Engineer: This site poses a mixed problem. Its middle is greasy, built from strands, but acidic side chains sit around it and an arginine lies at its edge. A binder has to bury oily groups and still satisfy charge. The target is an SMI1/KNR4 family protein from Collinsella aerofaciens, possibly one domain of it, and the binder is a nanobody, numbered sequentially along the chain shown.

Target sequence: MSDVYQGLSGLPNFRCLGAADSGAITEAEAKLGLSFSKEYRSYLESCSFASVNGHELTGICKSPRLDVVGATRAERGNWPDIDPAWYVLERTGVDGIVAWQDADGIVYFSIPGSGYMVVCDSLLEYVKR

Starting nanobody: EVQLVESGGGVVQPGGSLRLSCAASGSISSFAVYAWYRQAPGKQRELVALILYRGRTKSADSVKGRFTISRVNAKDTVYLQMNSLRPEDTALYYCYMYDLRGYTLEEYWGQGTLVTVSS

Predicted structure:
Amino acid sequence: MSDVYQGLSGLPNFRCLGAADSGAITEAEAKLGLSFSKEYRSYLESCSFASVNGHELTGICKSPRLDVVGATRAERGNWPDIDPAWYVLERTGVDGIVAWQDADGIVYFSIPGSGYMVVCDSLLEYVKR
Amino acid sequence: EVQLVESGGGVVQPGGSLRLSCAASGSISSFAVYAWYRQAPGKQRELVALILYRGRTKSADSVKGRFTISRVNAKDTVYLQMNSLRPEDTALYYCYMYDLRGYTLEEYWGQGTLVTVSS
């Protein structure tokens, strides 16, 4: 049981779908042309999708809104100057704000009218907010 | 409202060192980002270094290996240690912090402290 899963499972309203296949995770990285952080990959290896503490994270799933490849491609269209190495961590649904993550685990918001802002440096810290 | 006051600026010779301090009037223990920016005459304000809530740091390429940002929550203070100073480091240095509580941005700037590197 991963440290990421243990951290998530200790938070309110945790719901987790079954683990994503390792091949599917690697395929998602290839489709996006980027690397997931170690933390995000570990999350997917435990949960193909999770919601927790009021957050709905992207994952490997059939819903285009929540699928990391689908969500990232869609939001790259909305944010054409976004760093191509960033993938969507959560489409927040608040004021057009999108949460992104890079391979080092840093979380960013893209905020209409303000550009992007660093939020924190891990998935676990992000969902505790 | 938190107020930020920088100190530690001054005139120093090339190769010298300075330590900037940013004292906060209230607790800074839970902010998302703590940073130093600088603005040289005729140039845009640029990020120098930042430190995240959990202590991870990032620095501009121009200062990597020479400048170190740190913070001490018990003193509500953020520091910038500047070593191997060069004339191109001459600028007004600003302390900057923000909190992202939920989706509301609350940001704070200091008034700046001047660093002059000249022989």

Analyst: Every structure and outcome here is a computational prediction; no assay stands behind any of them. Each swap is made on the best design so far.

Engineer: Round one is R56I, in CDR2. Arg56 forms a salt bridge with the target's Asp104, hydrogen-bonds to that residue's backbone, and packs against target Ile106 and Asp121. What does isoleucine do?

Analyst: Predicted affinity decreases, so Arg56 stays. The model gives no placement of Ile56 reliable enough to read contacts from. A likely reason is that isoleucine has no charge or hydrogen-bonding group to offer Asp104.

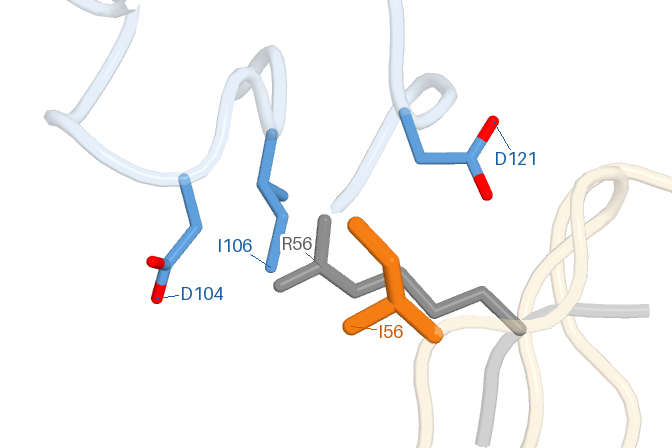
Close-up of R56I near target residues Asp104, Ile106 and Asp121, with the old side chain gray, the new one orange and the target blue. The close-ups each come from a single predicted structure, whose polar contacts are dashed; the text follows the consensus of the predictions, so the two can differ.

Engineer: Round two is F31T, in CDR1. Phe31 has no steady contact with the target. Does a small polar residue change anything?

Analyst: Predicted affinity increases greatly, and F31T is carried forward. Thr31 now packs against the target's Arg129. Elsewhere, the binder's Lys58 gains a hydrogen bond to target Tyr108, and its Tyr98 packs on target Val118. Perhaps a large oily ring without a partner is a liability here, and threonine avoids it.

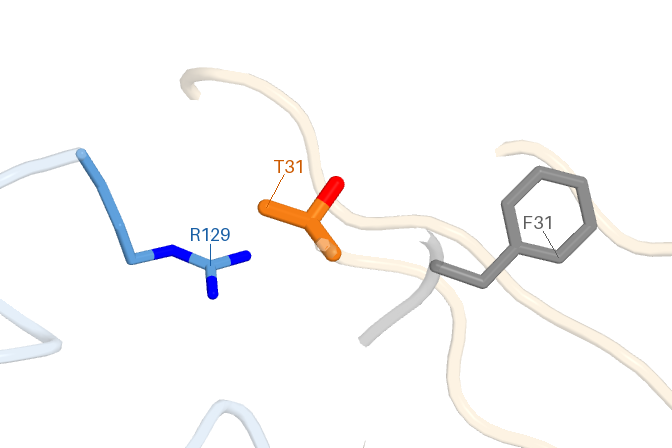
Close-up of F31T beside target residue Arg129.

Engineer: Round three pairs two CDR2 swaps, L50F and R54G. Leu50 packs on the target's Val118, while Arg54 packs on and forms a salt bridge with target Glu125.

Analyst: Predicted affinity decreases greatly, and neither swap is kept. Phe50 still reaches Val118, but Gly54 has no steady contact. Lys58 picks up a salt bridge with the target's Asp102, evidently without making up the difference. Losing Arg54's charge is a plausible cause, though the pair can't be separated.

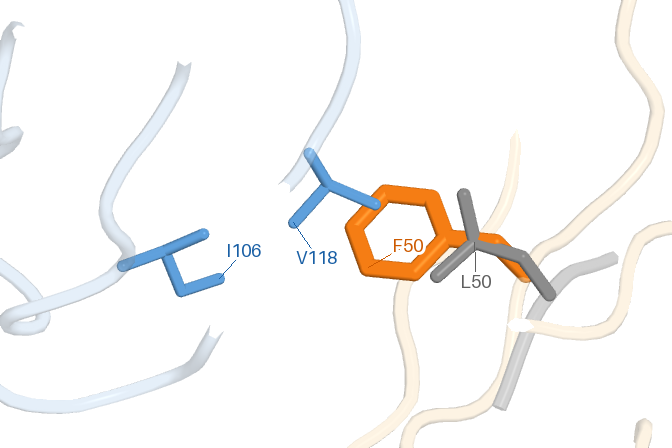
Close-up of L50F near target residues Ile106 and Val118.

Engineer: Round four returns to position 56 with a swap that keeps the charge: R56K. In the best design so far, Arg56 hydrogen-bonds to the backbone of target Asp104 and packs on target Ile106 and Asp121.

Analyst: Predicted affinity decreases, so arginine remains. Lys56 keeps the packing on Ile106 and Asp121 but loses the hydrogen bond at Asp104. That loss may be the cost: lysine has fewer groups to hydrogen-bond with than arginine.

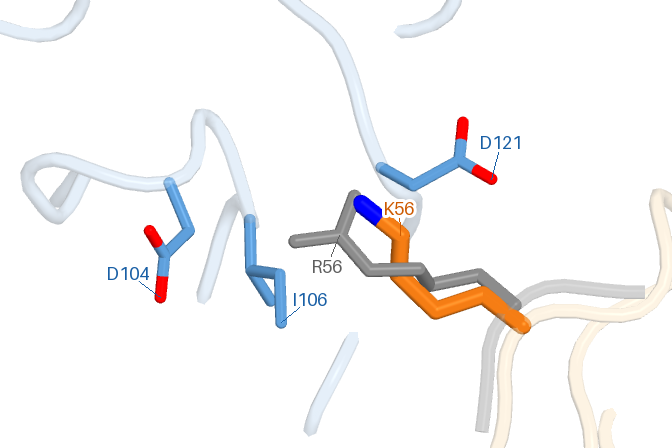
Close-up of R56K near target residues Asp104, Ile106 and Asp121.

Engineer: Round five changes three neighbors in CDR3: T104R, L105D and E106S. Only Leu105 has a steady contact, packing on the target's Met117.

Analyst: Predicted affinity decreases greatly, and all three are dropped. The model doesn't settle on a trustworthy placement for the new residues. Putting a charged aspartate where leucine met an oily methionine looks unfavorable, but the other two swaps could share the blame.

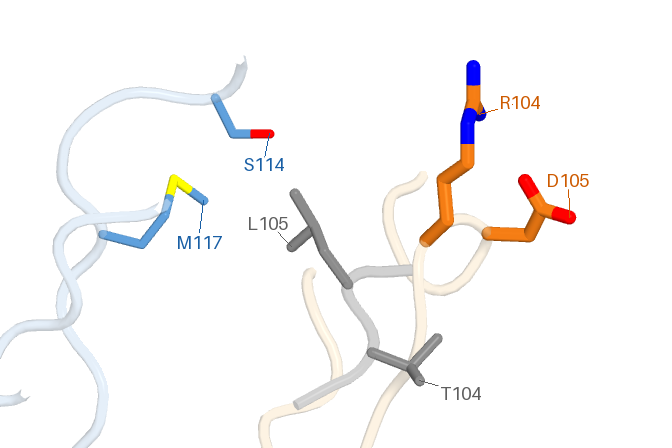
Close-up of T104R and L105D, laid onto the earlier design's pose, near target residues Ser114 and Met117.

Engineer: Round six stays oily throughout: L50I, L52F and Y103L. Leu50 packs on target Val118; Leu52 packs on target Val118, Cys120 and Asp121; Tyr103 in CDR3 packs on target Thr92, Val94, Ile97 and Phe109.

Analyst: Predicted affinity decreases greatly, and the best design so far is unchanged. No dependable contacts can be read for the three new side chains. Tyr103 touches the most target residues of the three, and leucine lacks its aromatic ring, but this round can't isolate that effect.

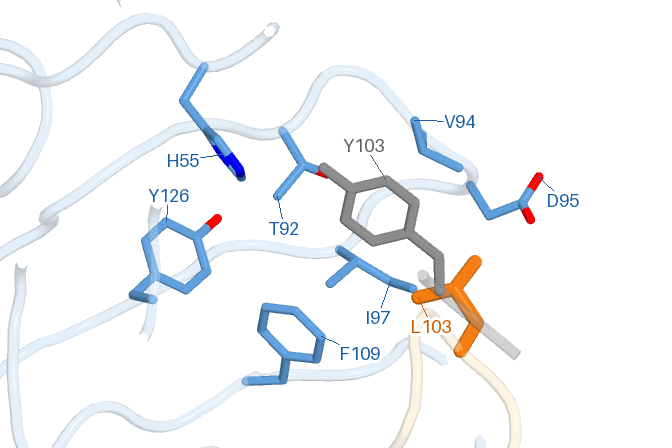
Close-up of Y103L near target residues His55, Thr92, Val94, Asp95, Ile97, Phe109 and Tyr126.

Engineer: Round seven is a single swap, L52T. It trades an oily side chain, the one on target Val118, Cys120 and Asp121, for a small polar one.

Analyst: Predicted affinity decreases greatly, and Leu52 stays. Thr52 hydrogen-bonds to the target's Asp121 and packs on it, but contact with Val118 and Cys120 is gone. The binder's Arg54 now packs on Asp121 and its Lys58 on target Tyr108. In this version of the binder, the new hydrogen bond seems not to repay the lost oily contact.

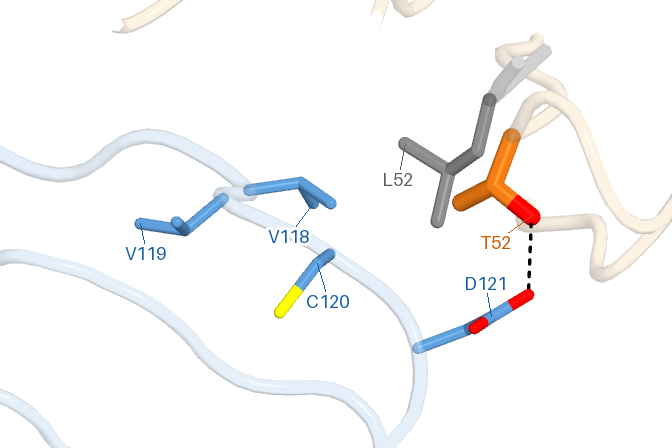
Close-up of L52T near target residues Val118, Val119, Cys120 and Asp121.

Engineer: Round eight combines R56K with two CDR3 swaps, Y98R and E107A. Arg56 has its contacts at target Asp104, Ile106 and Asp121. Tyr98 packs on target Met117 and Val118 and hydrogen-bonds to Val118's backbone. Glu107 touches nothing steadily.

Analyst: Predicted affinity decreases greatly, and none of them is kept. The new side chains have no reliable placement. Replacing an aromatic ring with a charged chain over oily residues is a reasonable suspect, but only a suspect in a triple swap.

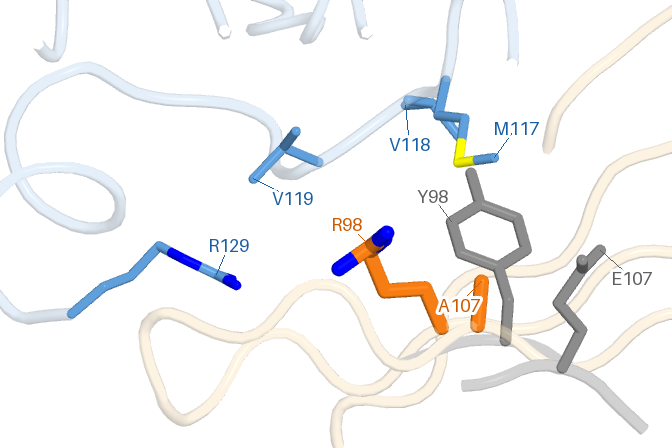
Close-up of Y98R and E107A near target residues Met117, Val118, Val119 and Arg129.

Engineer: Round nine is R56M, K58N and Y103V. Besides the contacts of Arg56 and Tyr103 already described, it alters Lys58, which packs on target Ile106 and hydrogen-bonds to target Tyr108.

Analyst: Predicted affinity decreases greatly, so the best design so far holds. Again the model offers no contacts worth trusting. The triple removes two positive charges near acidic residues and one aromatic ring, and any of these could matter.

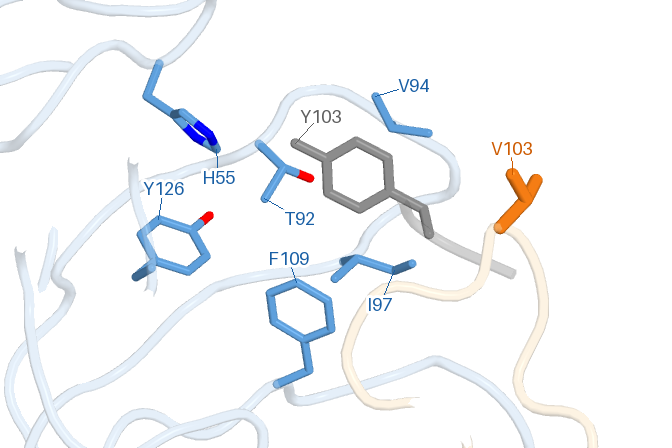
Close-up of Y103V, laid onto the earlier design's pose, near target residues His55, Thr92, Val94, Ile97, Phe109 and Tyr126.

Engineer: Round ten tries R56K again, now with L100Y in CDR3. Leu100 packs on target Phe109, and its backbone hydrogen-bonds to target Arg129.

Analyst: Predicted affinity increases, and both swaps are carried forward. Tyr100 packs on target Phe109, Met117 and Val119 and keeps the backbone bond to Arg129. Lys56 hydrogen-bonds to the backbones of target Asp104 and Asp121. The binder's Asp99 gains a salt bridge with Arg129 and its Arg54 a hydrogen bond to target Ser122, while Thr31 and Leu105 lose their packing. Since R56K alone lowers the prediction in round four, the larger aromatic surface of Tyr100 probably helps, though the two may depend on each other.

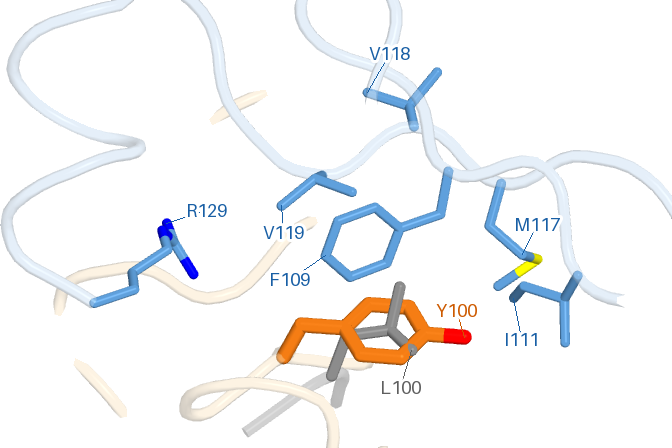
Close-up of L100Y near target residues Phe109, Ile111, Met117, Val118, Val119 and Arg129.

Engineer: Round eleven is Y53S in CDR2 with L105D in CDR3. Tyr53 has no steady contact, and Leu105 now only grazes target Met117.

Analyst: Predicted affinity decreases greatly, and both are dropped. Neither new residue is placed reliably. The old contacts are too slight to explain so large a drop.

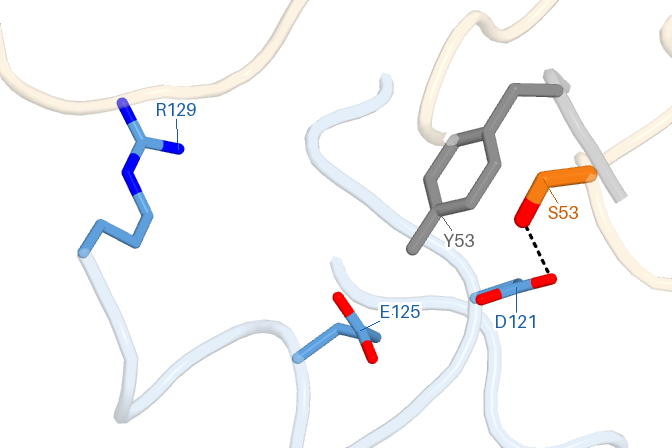
Close-up of Y53S near target residues Asp121, Glu125 and Arg129.

Engineer: Round twelve is L50V, L52V and Y98K. The two leucines pack on target Val118, with Leu52 also on Cys120 and Asp121; Tyr98 packs on target Met117 and Val118 and bonds to the latter's backbone.

Analyst: Predicted affinity decreases greatly, and the best design so far stands. No contacts can be read with confidence. Both valines are smaller than leucine and lysine has no ring, so oily contact probably shrinks, but the shares are unknown.

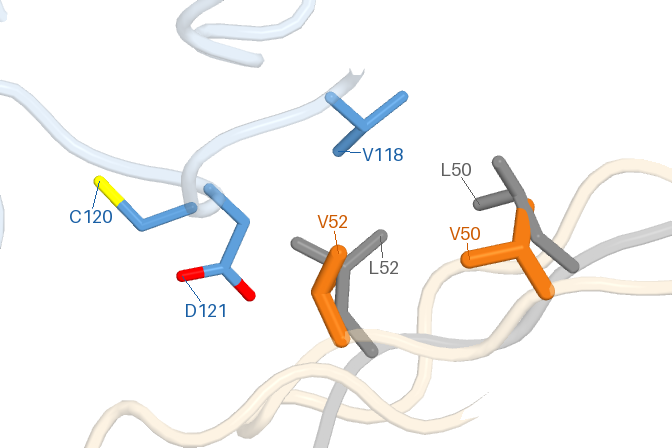
Close-up of L50V and L52V near target residues Val118, Cys120 and Asp121.

Engineer: Round thirteen is V33P, Y96P and L105F. The old contacts are all faint: Val33 with target Val119, and Tyr96 and Leu105 with target Met117.

Analyst: Predicted affinity decreases greatly, and all three are rejected. The binder shifts on the target. Pro33 packs on target Val118, Val119 and Cys120, Pro96 on Met117, and Phe105 on Ile97. The binder's Tyr37 and Arg45 also gain contacts, but Leu52 loses Val118 and Cys120, and Arg54 loses its salt bridge with target Asp121. Two new prolines, which restrict the backbone, may disturb the loops.

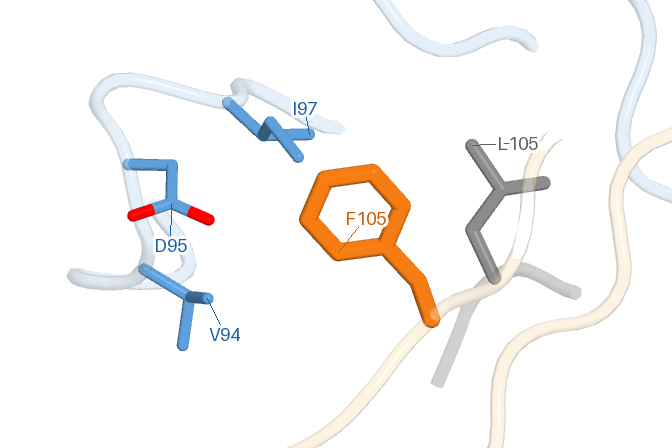
Close-up of L105F, with the old binder laid onto the new pose, near target residues Val94, Asp95 and Ile97.

Engineer: Round fourteen is Y34M in CDR1 with L52T and Y53S in CDR2. Tyr34 and Tyr53 have no steady contact; Leu52 packs on target Val118, Cys120 and Asp121.

Analyst: Predicted affinity increases, and all three are carried forward. Thr52 hydrogen-bonds to and packs on target Asp121, which Ser53 just brushes. Met34 still has no steady contact. Arg54 shifts its packing from target Glu125 to Asp121 and adds a backbone hydrogen bond there. More polar contact at Asp121 may help, but L52T alone fares badly in round seven, so the benefit depends on its companions or on the changed background.

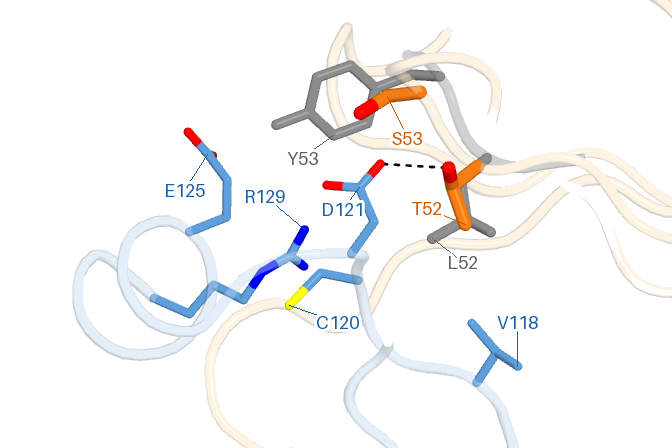
Close-up of L52T and Y53S near target residues Val118, Cys120, Asp121, Glu125 and Arg129.

Engineer: Round fifteen isolates Y98R. Tyr98 packs on target Met117 and hydrogen-bonds to the backbone of target Val118.

Analyst: Predicted affinity decreases greatly, so tyrosine stays. Arg98 keeps the hydrogen bond but not the packing on Met117, and the binder's Tyr100 lets go of Met117 too. Thr31 gains a backbone hydrogen bond to target Arg129. The lost aromatic packing is the likely cost.

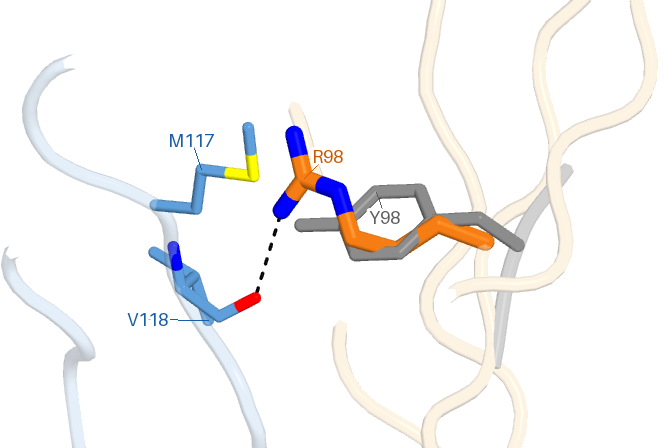
Close-up of Y98R near target residues Met117 and Val118.

Engineer: Round sixteen puts Y98R together with R101L and L105D. Arg101 has no steady contact, and Leu105 grazes target Met117.

Analyst: Predicted affinity is essentially unchanged, so nothing is carried forward. The binder shifts: Arg98 packs on target Phe109 and Val119, Leu101 on Glu125, and Asp105 on Arg129. Val33 and Tyr37 gain contacts, while Arg54, Lys58 and Asp99 each lose a polar one. Gains and losses may roughly cancel.

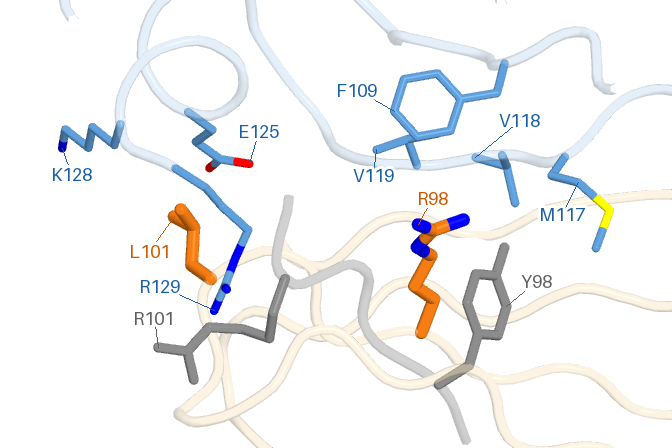
Close-up of Y98R and R101L near target residues Phe109, Met117, Val118, Val119, Glu125, Lys128 and Arg129.

Engineer: Round seventeen keeps Y98R and L105D but leaves Arg101 alone and adds T104R. Thr104 has no steady contact.

Analyst: Predicted affinity decreases, and the trio is dropped. A similar shift appears, with Arg98 on target Phe109 and Val119 and Asp105 on Arg129. Arg104 adds a backbone hydrogen bond to Arg129. However, Lys56 loses its packing on target Ile106 and Asp121, and Arg54 its backbone bond to Asp121, which may outweigh the gains.

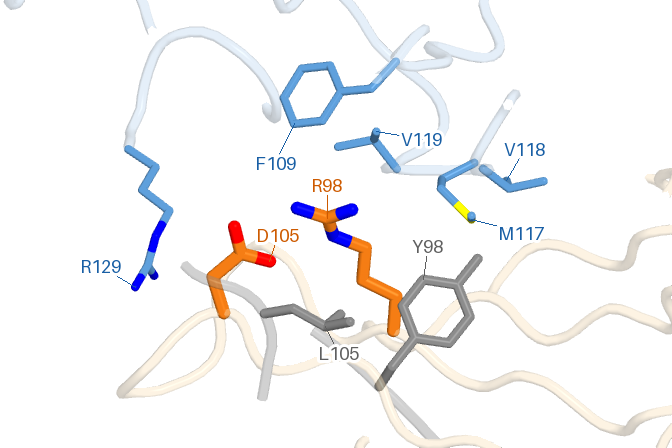
Close-up of Y98R and L105D near target residues Phe109, Met117, Val118, Val119 and Arg129.

Engineer: Round eighteen is Y98D, Y100W and G102L. Tyr98 has its usual contacts, Tyr100 packs on target Phe109, Met117 and Val119, and Gly102 grazes Phe109 and Arg129.

Analyst: Predicted affinity decreases greatly, and no swap is kept. The new residues have no dependable placement. Aspartate brings charge to an oily spot and lacks tyrosine's ring, a likely problem, but tryptophan and leucine aren't tested separately.

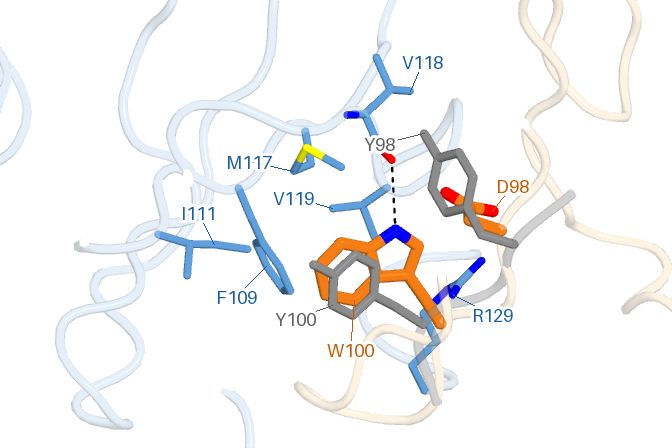
Close-up of Y98D and Y100W near target residues Phe109, Ile111, Met117, Val118, Val119 and Arg129.

Engineer: Which design comes out on top, then?

Analyst: The one from round fourteen, carrying F31T, Y34M, L52T, Y53S, R56K and L100Y. Its predicted affinity is far above the starting design's.

Final nanobody: EVQLVESGGGVVQPGGSLRLSCAASGSISSTAVMAWYRQAPGKQRELVALITSRGKTKSADSVKGRFTISRVNAKDTVYLQMNSLRPEDTALYYCYMYDYRGYTLEEYWGQGTLVTVSS

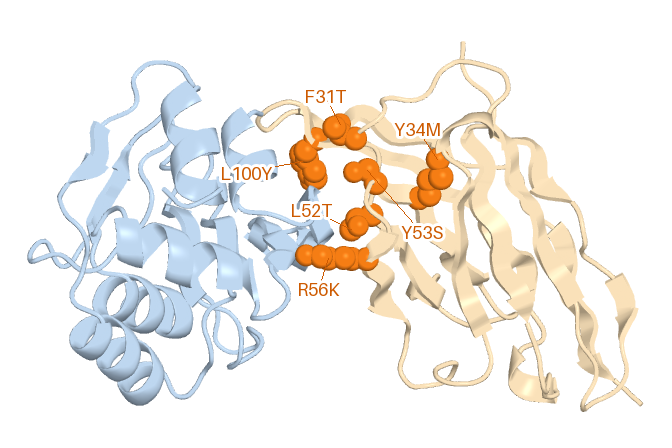
The whole final complex, with the target pale blue, the binder pale orange, and the side chains that differ from the start as orange spheres.

Engineer: What does this target want from a binder?

Analyst: The predictions favor aromatic side chains in CDR3 over the greasy strands. Tyr98 has the clearest case: arginine alone costs a great deal, and no combination replacing it beats the best design so far. Tyr100 and Tyr103 look valuable too, though their swaps always come with others.

In CDR2, they favor positive charge facing the acidic residues: Arg54 at target Asp121, and Lys56 near Asp104 and Asp121. Isoleucine at 56 does worse than arginine, while the choice between lysine and arginine depends on the surroundings. Lys58, which meets target Ile106 and Tyr108, also seems worth keeping. Leu50 appears to suit target Val118, though it is never tested alone. Position 52 depends on context: threonine hurts in one background and belongs to a winning trio in another.

Engineer: And what is best avoided?

Analyst: An oily ring at position 31, where threonine alone brings a large predicted gain, and charge in place of Tyr98. Be wary of aspartate at 105, which never appears in an improved design, though it is never tried by itself. Above all, judge a swap in its background, because the same change can lose in one and join a gain in another.